# Side-chain swaps in a minibinder against starvation-inducible DNA-binding protein

The target is starvation-inducible DNA-binding protein.

Target sequence: MSTTKKSPAANDAAGGIASALTGYVADTYVLMAKTQACHWNATGPGFIGMHQLTEAQYKELFIAVDELAERLRALGEPAPRGLTAMLDLATLDELEGKVDVAGAYRTLADDNTKIAARARELAEAAEEAEDIATHDMLVHRIEVHEKAAWLLRSHVA

Starting binder sequence: SDMLIRQYFRDMAQSYAERRDRHRAAYEAAERDGTGTEAQKAALLYGVALGQLVVAILEDLLRQ

Predicted starting complex, target first:
């Protein structure tokens, strides 16, 4: 049986804001890859809209990953070094099995909701640490992910 | 729907444009005031470039 991903609380407890941000970079990367996998592989009615939406989302996530990783470097911590490291640090699971358009929307909506919640926890920690720059970045991530989740979930209703 | 997706693209583009403009304003203030390290100022310009890239991606998708 494959192991489940660690909870966000366990990852956050491993260290300070920089350590927690490392896991968030990994989750952002995994979400980017998963969104792109849905973009390539999902089939069924509504494909064109899903294809366009996921294109915008994975491209934005590619940019966001870099911004977050560079903030991590500015804080003096290394960014994750490879794909195995990203998966080990992430709380999100890879895309599994065959997925139709409705399934892609549901899975990505759930993931965006989860990563938004993680960003909110980290934003609170950044505020407590008086890390204004990290807090601002995470507040922006919350906005992006909550809106993405709403839009994705609207397509399965 | 196509209308909801297109509005989402517009909203995201606006958000990133505002963020790009904040980075640019911060860079200009640092230059004017003689504050910030060279690395910090370079990071602000990088933020301008990344914000503009996201805006360009979304504007291209809106033209489709």
């Amino acid at each position: 049986m494959s192991t489940t991903k660690k909870s966000p609380a366990a990852n956050d407890a491993a260290g300070g804001i920089a350590s927690a941000l490392t896991g968030y970079v990994a989750d952002t990367y995994v979400l980017m890859a998963k969104t792109q996998a849905c973009h390539w592989n999902a089939t069924g009615p509504g494909f064109i809209g899903m294809h366009q939406l996921t294109e915008a989302q994975y491209k934005e996530l590619f940019i966001a990953v870099d911004e977050l990783a560079e903030r991590l470097r500015a804080l003096g911590e290394p960014a994750p070094r490879g794909l195995t490291a990203m998966l080990d640090l992430a709380t999100l699971d890879e895309l599994e099995g065959k997925v139709d358009v409705a399934g892609a929307y549901r899975t990505l909506a759930d993931d965006n909701t989860k990563i938004a919640a993680r960003a909110r926890e980290l934003a609170e920690a950044a505020e407590e640490a008086e890390d204004i720059a990290t807090h601002d970045m995470l507040v922006h991530r919350i906005e992006v992910h909550e809106k993405a989740a709403w839009l994705l979930r609207s397509h399965v209703a | 729907s196509d209308m909801l997706i297109r509005q989402y693209f517009r909203d995201m583009a606006q958000s990133y444009a505002e963020r790009r403009d904040r980075h640019r304003a911060a860079y200009e203030a640092a230059e004017r005031d003689g504050t910030g390290t060279e690395a910090q100022k370079a990071a602000l310009l990088y933020g301008v470039a990344l914000g503009q890239l996201v805006v360009a991606i979304l504007e291209d998708l809106l033209r489709q």

All structures and binding changes described here are computational predictions, not experimental observations.

## 1. Arginine 19 to tyrosine and valine 54 to leucine

In the starting binder, the first parent, Arg19 on helix 1 forms a salt bridge with target Asp136 and lies against His140, while Val54 on helix 2 touches target Ile63. With both swaps in place, the mutant is predicted to bind worse. It has no reliable bound structure. Losing the charge pair may contribute, but the two effects cannot be separated.

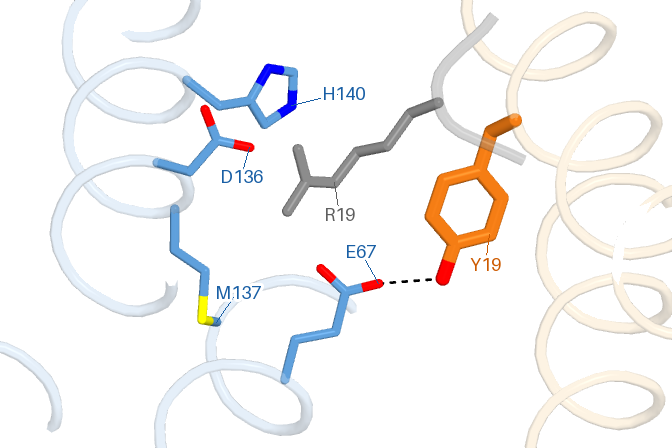
Arginine 19 to tyrosine, with the old side chain gray, the new one orange, and target Glu67, Asp136, Met137 and His140 blue. Each close-up shows one of several predicted models, with close polar atoms joined by dashes; the discussion ignores those that don't recur across predictions.

## 2. Tyrosine 8 to threonine

Binder Tyr8, on helix 1, sits among target Leu53, Lys147, Ala148 and Leu151 and hydrogen-bonds to Gln57. For this swap, predicted binding is much lower. The mutant's placement is uncertain, but threonine is probably too short to span the surface that the ring covers.

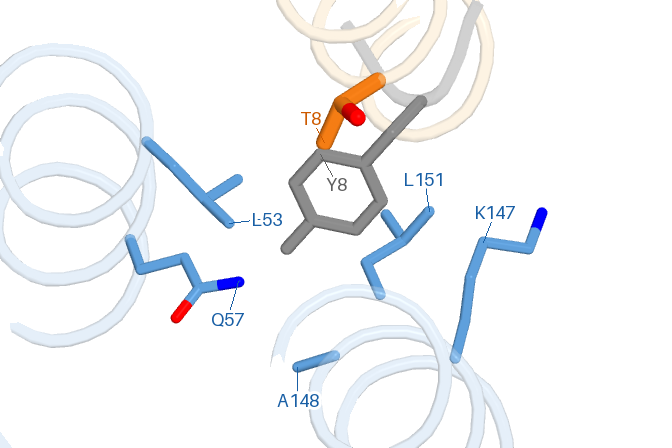
Tyrosine 8 to threonine, beside target Leu53, Gln57, Lys147, Ala148 and Leu151.

## 3. Tyrosine 16 to isoleucine and isoleucine 57 to glutamine

Binder Tyr16, on helix 1, hydrogen-bonds to target Glu60 and Arg141 and rests against Glu60 and His140. Binder Ile57, on helix 2, touches target Lys59. Relative to the parent, computed affinity is sharply lowered. No dependable complex emerges, and either the missing ring or the more polar residue at position 57 could be responsible.

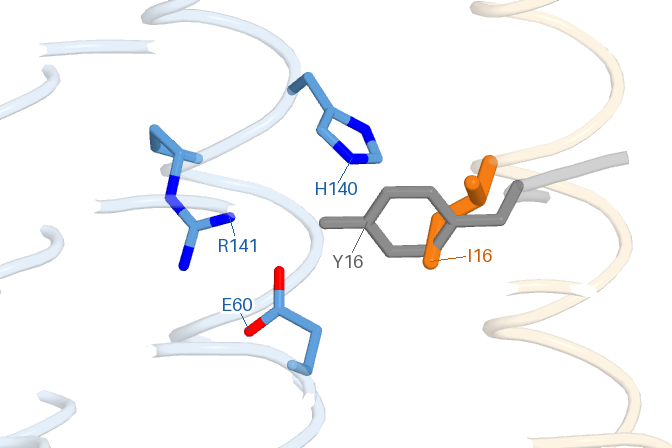
Tyrosine 16 to isoleucine, beside target Glu60, His140 and Arg141.

## 4. Tyrosine 8 to valine and serine 15 to tyrosine

Binder Tyr8 spans the target patch around Leu53 and Leu151, whereas Ser15, on the same helix, only grazes target His140 and Glu143. The model indicates that these swaps greatly weaken the interface. The new contacts are uncertain, but the resemblance to mutant 2 suggests that removing the Tyr8 ring could suffice.

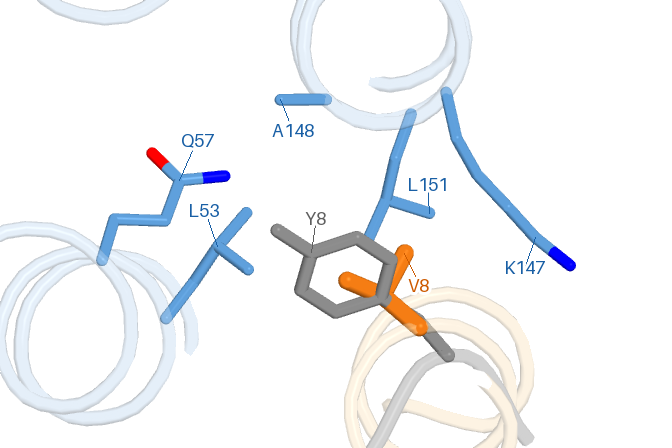
Tyrosine 8 to valine, overlaid on the parent's pose, with target Leu53, Gln57, Lys147, Ala148 and Leu151.

## 5. Tyrosine 16 to histidine

This swap replaces the binder ring that meets target Glu60, His140 and Arg141. Judged against the parent, the mutant's predicted hold is about the same, and the parent stays. His16 touches and hydrogen-bonds to target Glu60 and His140 but lacks the Arg141 bond, while binder Val54 gains contact with Glu60. Another polar ring can apparently do much of tyrosine's job.

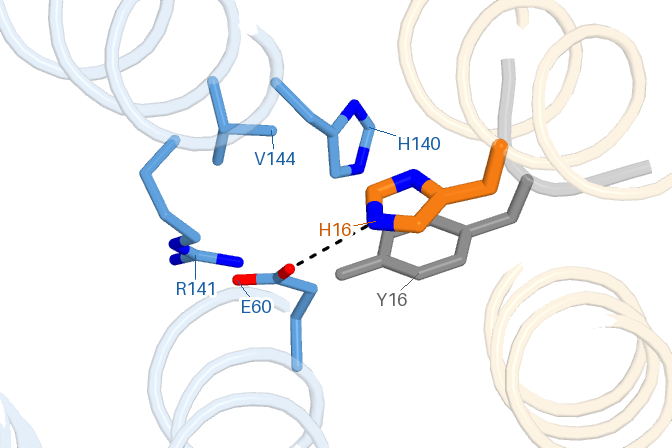
Tyrosine 16 to histidine, beside target Glu60, His140, Arg141 and Val144.

## 6. Phenylalanine 9 to isoleucine and isoleucine 57 to tryptophan

Binder Phe9, on helix 1, covers target Gln52, Leu53 and Ala56, and binder Ile57 meets target Lys59. With these swaps, the binder is expected to bind less well. The model cannot place it with confidence. Lost ring packing and crowding by tryptophan are both possible causes.

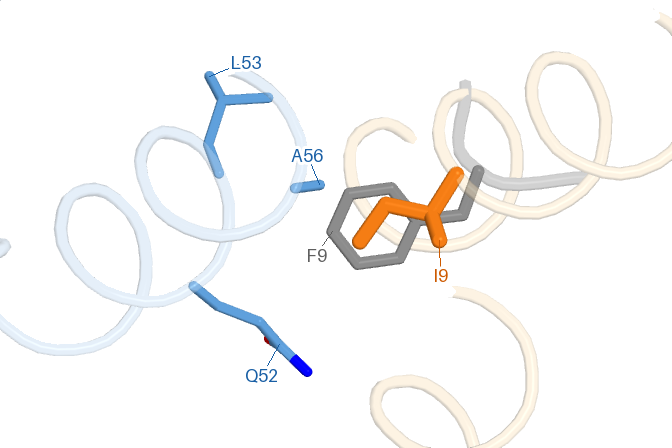
Phenylalanine 9 to isoleucine, beside target Gln52, Leu53 and Ala56.

## 7. Phenylalanine 9 to arginine and leucine 50 to serine

Binder Phe9 lies over the target patch at Leu53 and Ala56, while Leu50, on helix 2, contacts target Ile63 and Glu67. For this pair, modelled binding is far lower. No trustworthy structure results. A charge on a largely nonpolar patch is a plausible penalty, although the serine may also matter.

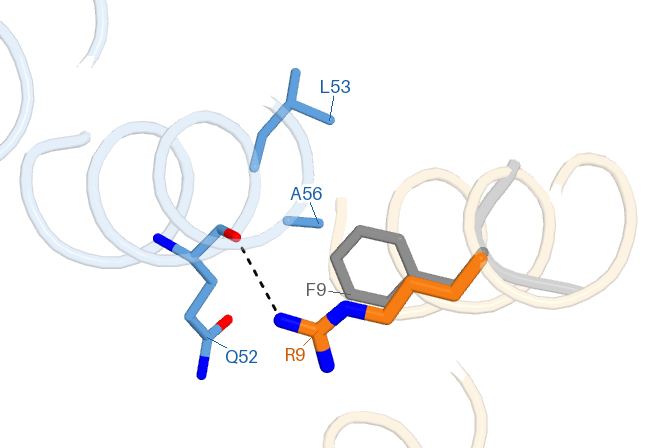
Phenylalanine 9 to arginine, beside target Gln52, Leu53 and Ala56.

## 8. Leucine 50 to asparagine

Consider a lone swap of binder Leu50, which touches both nonpolar Ile63 and acidic Glu67 on the target. Predicted affinity is raised, and this mutant becomes the parent. Asn50 retains only the Ile63 contact, and binder Arg19 loses its salt bridge to target Asp136. These contacts do not explain the gain, though an amide may suit the acidic surroundings better than leucine.

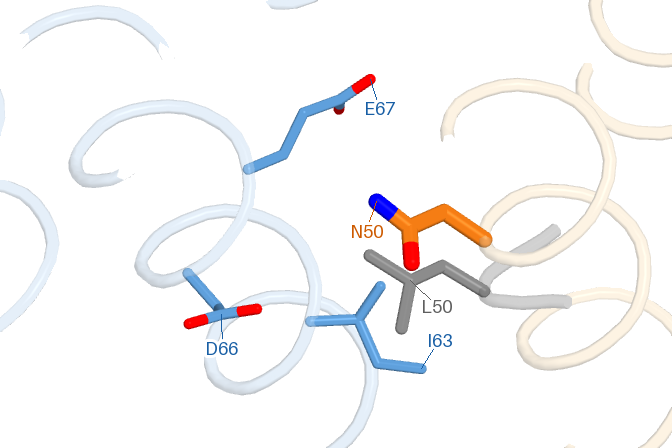
Leucine 50 to asparagine, beside target Ile63, Asp66 and Glu67.

## 9. Serine 15 to lysine

In the new parent, Ser15 hydrogen-bonds to target Glu143. According to the model, lysine leaves the interface about as strong as before, and the swap is not kept. Lys15 forms a salt bridge with the same glutamate, whose benefit may be offset by the cost of ordering a flexible, well-hydrated side chain.

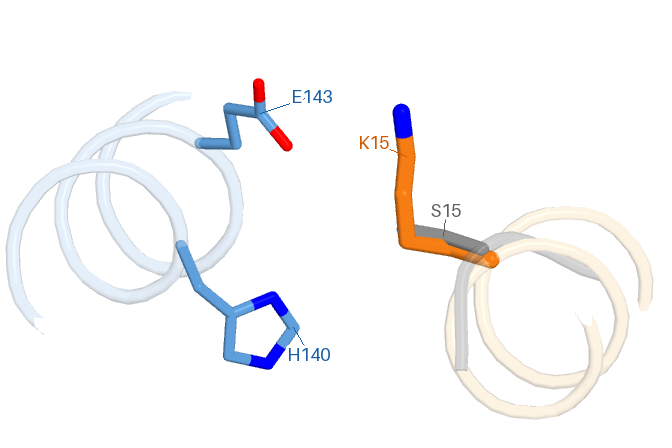
Serine 15 to lysine, beside target His140 and Glu143.

## 10. Serine 15 to methionine

This swap also replaces the binder hydroxyl bonded to target Glu143. Compared with the parent, the predicted hold is much firmer, making this mutant the new parent. Met15 lies against target His140, Glu143, Val144 and Lys147. Binder Met12 also gains contact with Val144 and Lys147, while binder Leu61 leaves target Glu55. The long nonpolar side chain probably helps by covering the valine and the carbon portions of its neighbours.

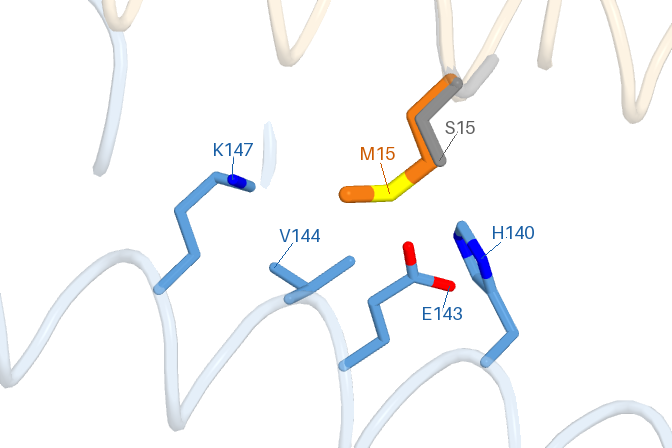
Serine 15 to methionine, beside target His140, Glu143, Val144 and Lys147.

## 11. Phenylalanine 9 to tyrosine and arginine 19 to valine

Binder Phe9 now touches target Leu53 and Ala56, while binder Arg19 pairs with target Glu67 and rests on His140. With both replaced, the mutant is predicted to bind far worse. Its bound position is unresolved, so the cost could come from the added hydroxyl, the lost salt bridge or both.

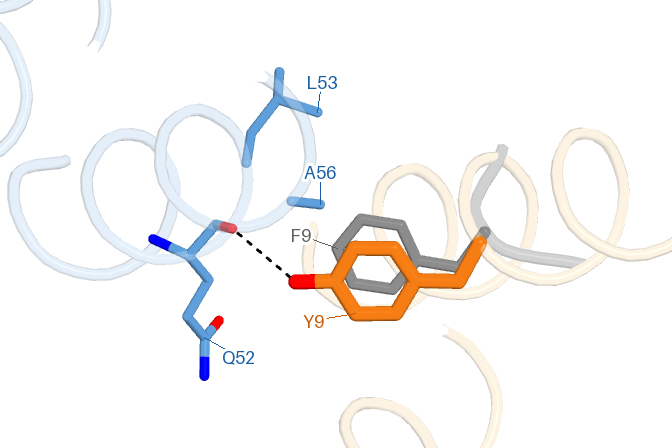
Phenylalanine 9 to tyrosine, beside target Gln52, Leu53 and Ala56.

## 12. Leucine 58 to isoleucine

Binder Leu58, on helix 2, only brushes target Ala56. For this swap, computed binding is lower. Ile58 is just as peripheral, but binder Met12 loses target Val144 and Lys147, and binder Leu61 regains target Glu55. The effect seems indirect, perhaps through a change in how the binder's helices sit together.

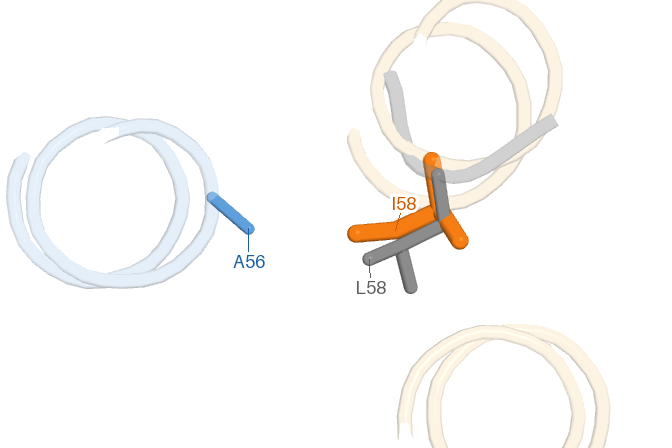
Leucine 58 to isoleucine, beside target Ala56.

## 13. Leucine 4 to isoleucine and asparagine 50 to isoleucine

Binder Leu4, on helix 1, skims target Trp150, Leu151 and Ser154, and binder Asn50 touches target Ile63. Relative to the parent, modelled affinity is lowered. Ile4 grazes target Leu151 and His155, and Ile50 still meets Ile63. Binder Asp11 gains a salt bridge to target Lys147, while binder Val54 loses target Glu60. The result fits a preference for asparagine at position 50, although neither swap is isolated.

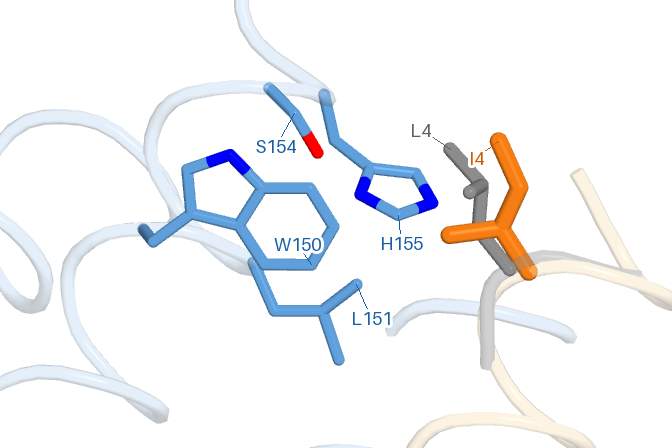
Leucine 4 to isoleucine, beside target Trp150, Leu151, Ser154 and His155.

## 14. Methionine 15 to histidine

Binder Met15 covers target His140, Glu143, Val144 and Lys147. The model predicts that histidine severely weakens the interface. His15 hydrogen-bonds to His140 and Glu143 but packs only against His140, and binder Met12 loses target Lys147. The polar bonds apparently cannot replace the nonpolar coverage.

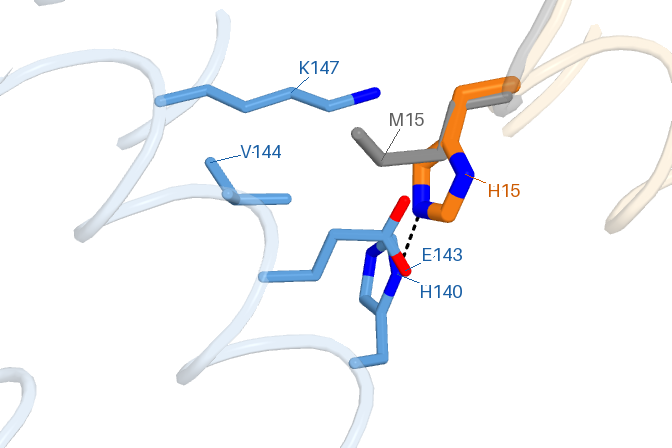
Methionine 15 to histidine, beside target His140, Glu143, Val144 and Lys147.

## 15. Phenylalanine 9 to histidine

The binder's Phe9 ring rests on target Leu53 and Ala56. Judged against the parent, this mutant's computed hold is much looser. His9 keeps only Ala56. Binder Ile5 and Val54 lose target His155 and Glu60, respectively, although binder Tyr8 and Leu61 add contacts. A smaller, more polar ring probably covers the target leucine poorly.

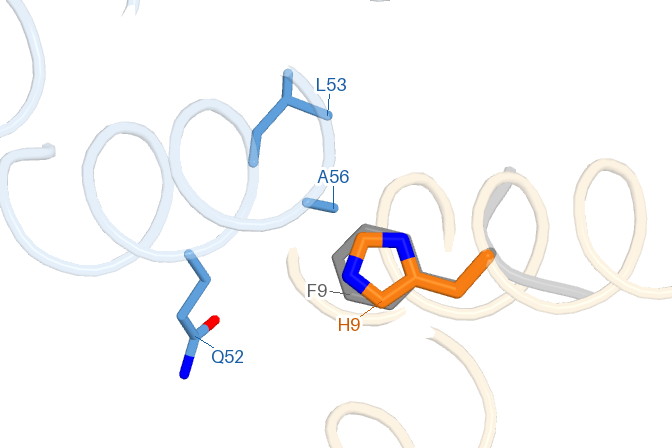
Phenylalanine 9 to histidine, beside target Gln52, Leu53 and Ala56.

## 16. Methionine 15 to aspartate

Binder Met15 reaches across the target helix from His140 to Lys147. With aspartate in its place, the binder is expected to bind much worse. Asp15 hydrogen-bonds to target His140 but brings a negative charge close to Glu143. Binder Met12 loses target Val144 and Lys147, and binder Tyr16 loses its bond to His140. Repulsion likely compounds the lost packing.

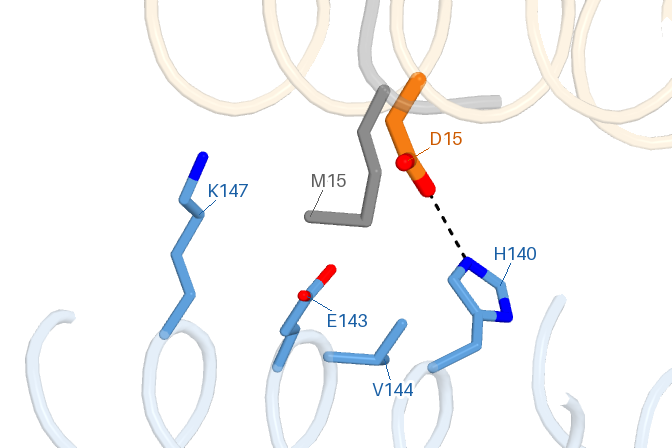
Methionine 15 to aspartate, beside target His140, Glu143, Val144 and Lys147.

## 17. Leucine 53 to arginine and leucine 58 to asparagine

On helix 2, binder Leu53 and Leu58 make only glancing contact with target Ile63 and Ala56, respectively. Predicted affinity is raised, and both swaps pass into the parent. Arg53 settles against Ile63, while Asn58 stays marginal. Binder Asp11 gains a salt bridge to target Lys147, and binder Asn50 a hydrogen bond to target Glu67. Binder Tyr8 trades its bond to target Gln57 for packing and leaves Ala148, and binder Met12 leaves Lys147. Arginine's reach and charge may suit this acidic region, but neither swap can be credited alone.

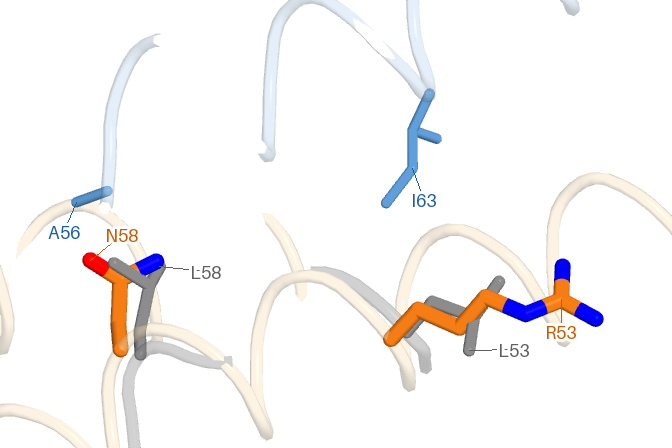
Leucine 53 to arginine and leucine 58 to asparagine, beside target Ala56 and Ile63.

## 18. Tyrosine 16 to leucine

Binder Tyr16 now touches target Glu60, His140 and Val144 and hydrogen-bonds to the first two. In the model, leucine greatly weakens the interface. Leu16 retains only packing against His140, and the binder shifts, moving its Ile5 from target Gly49, Leu53 and His155 to Glu55. Given the earlier tolerance of histidine, a hydrogen-bonding ring here probably helps anchor the helix.

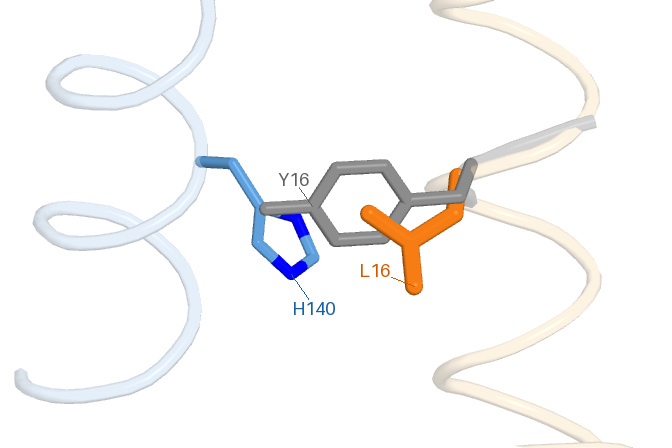
Tyrosine 16 to leucine, with the parent overlaid on the new pose, beside target His140.

## 19. Methionine 15 to histidine

In the current parent, Met15 still contacts target His140, Glu143, Val144 and Lys147. Against this parent, the mutant's predicted hold is looser. His15 bonds to His140 and touches it and Glu143, and binder Tyr46 gains contact with target Glu67. As in mutant 14, histidine misses Val144 and Lys147, which is the likely cost.

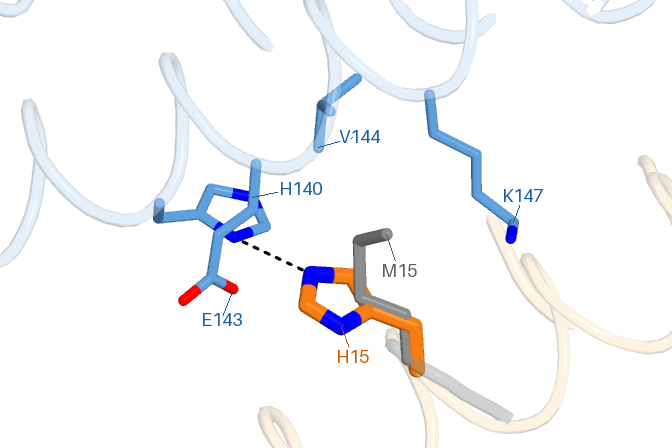
Methionine 15 to histidine, with target His140, Glu143, Val144 and Lys147.

## The best design and what the target favors

Mutant 17 is the best design and is predicted to bind far better than the start. It carries serine 15 to methionine, leucine 50 to asparagine, leucine 53 to arginine and leucine 58 to asparagine.

Final binder sequence: SDMLIRQYFRDMAQMYAERRDRHRAAYEAAERDGTGTEAQKAALLYGVANGQRVVAINEDLLRQ

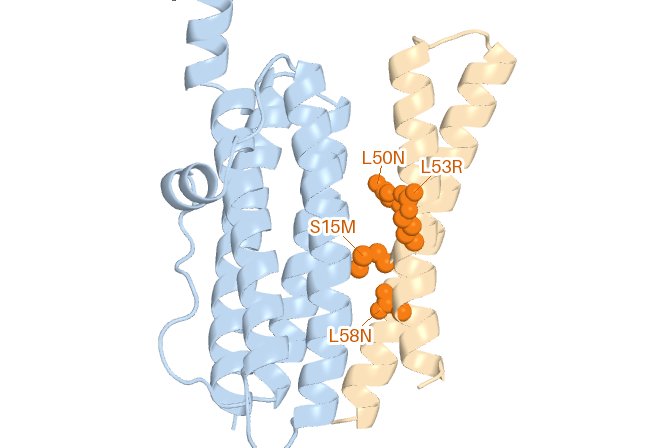
The final complex, with the target pale blue, the binder pale orange and side chains that differ from the start as orange spheres.

On binder helix 1, the predictions favor large side chains at positions 8, 9, 15 and 16. Tyr8 and Phe9 cover the surface around target Leu53, Ala56 and Leu151. Position 15 does best with methionine, which reaches target Val144 and Lys147. Position 16 suits a ring that can hydrogen-bond to target Glu60, either tyrosine or histidine. Binder Asp11 and Arg19 add salt bridges to target Lys147 and Glu67, though neither is tested alone.

On helix 2, the predictions favor polar side chains where target Ile63 borders Asp66 and Glu67: asparagine at binder position 50, and arginine at 53, which is tested only together with asparagine at the peripheral position 58. They argue against small branched residues at 8, histidine at 9, histidine or aspartate at 15, aliphatic residues at 16 and isoleucine at 58. At position 15 especially, they favor broad nonpolar contact over an extra hydrogen bond or salt bridge.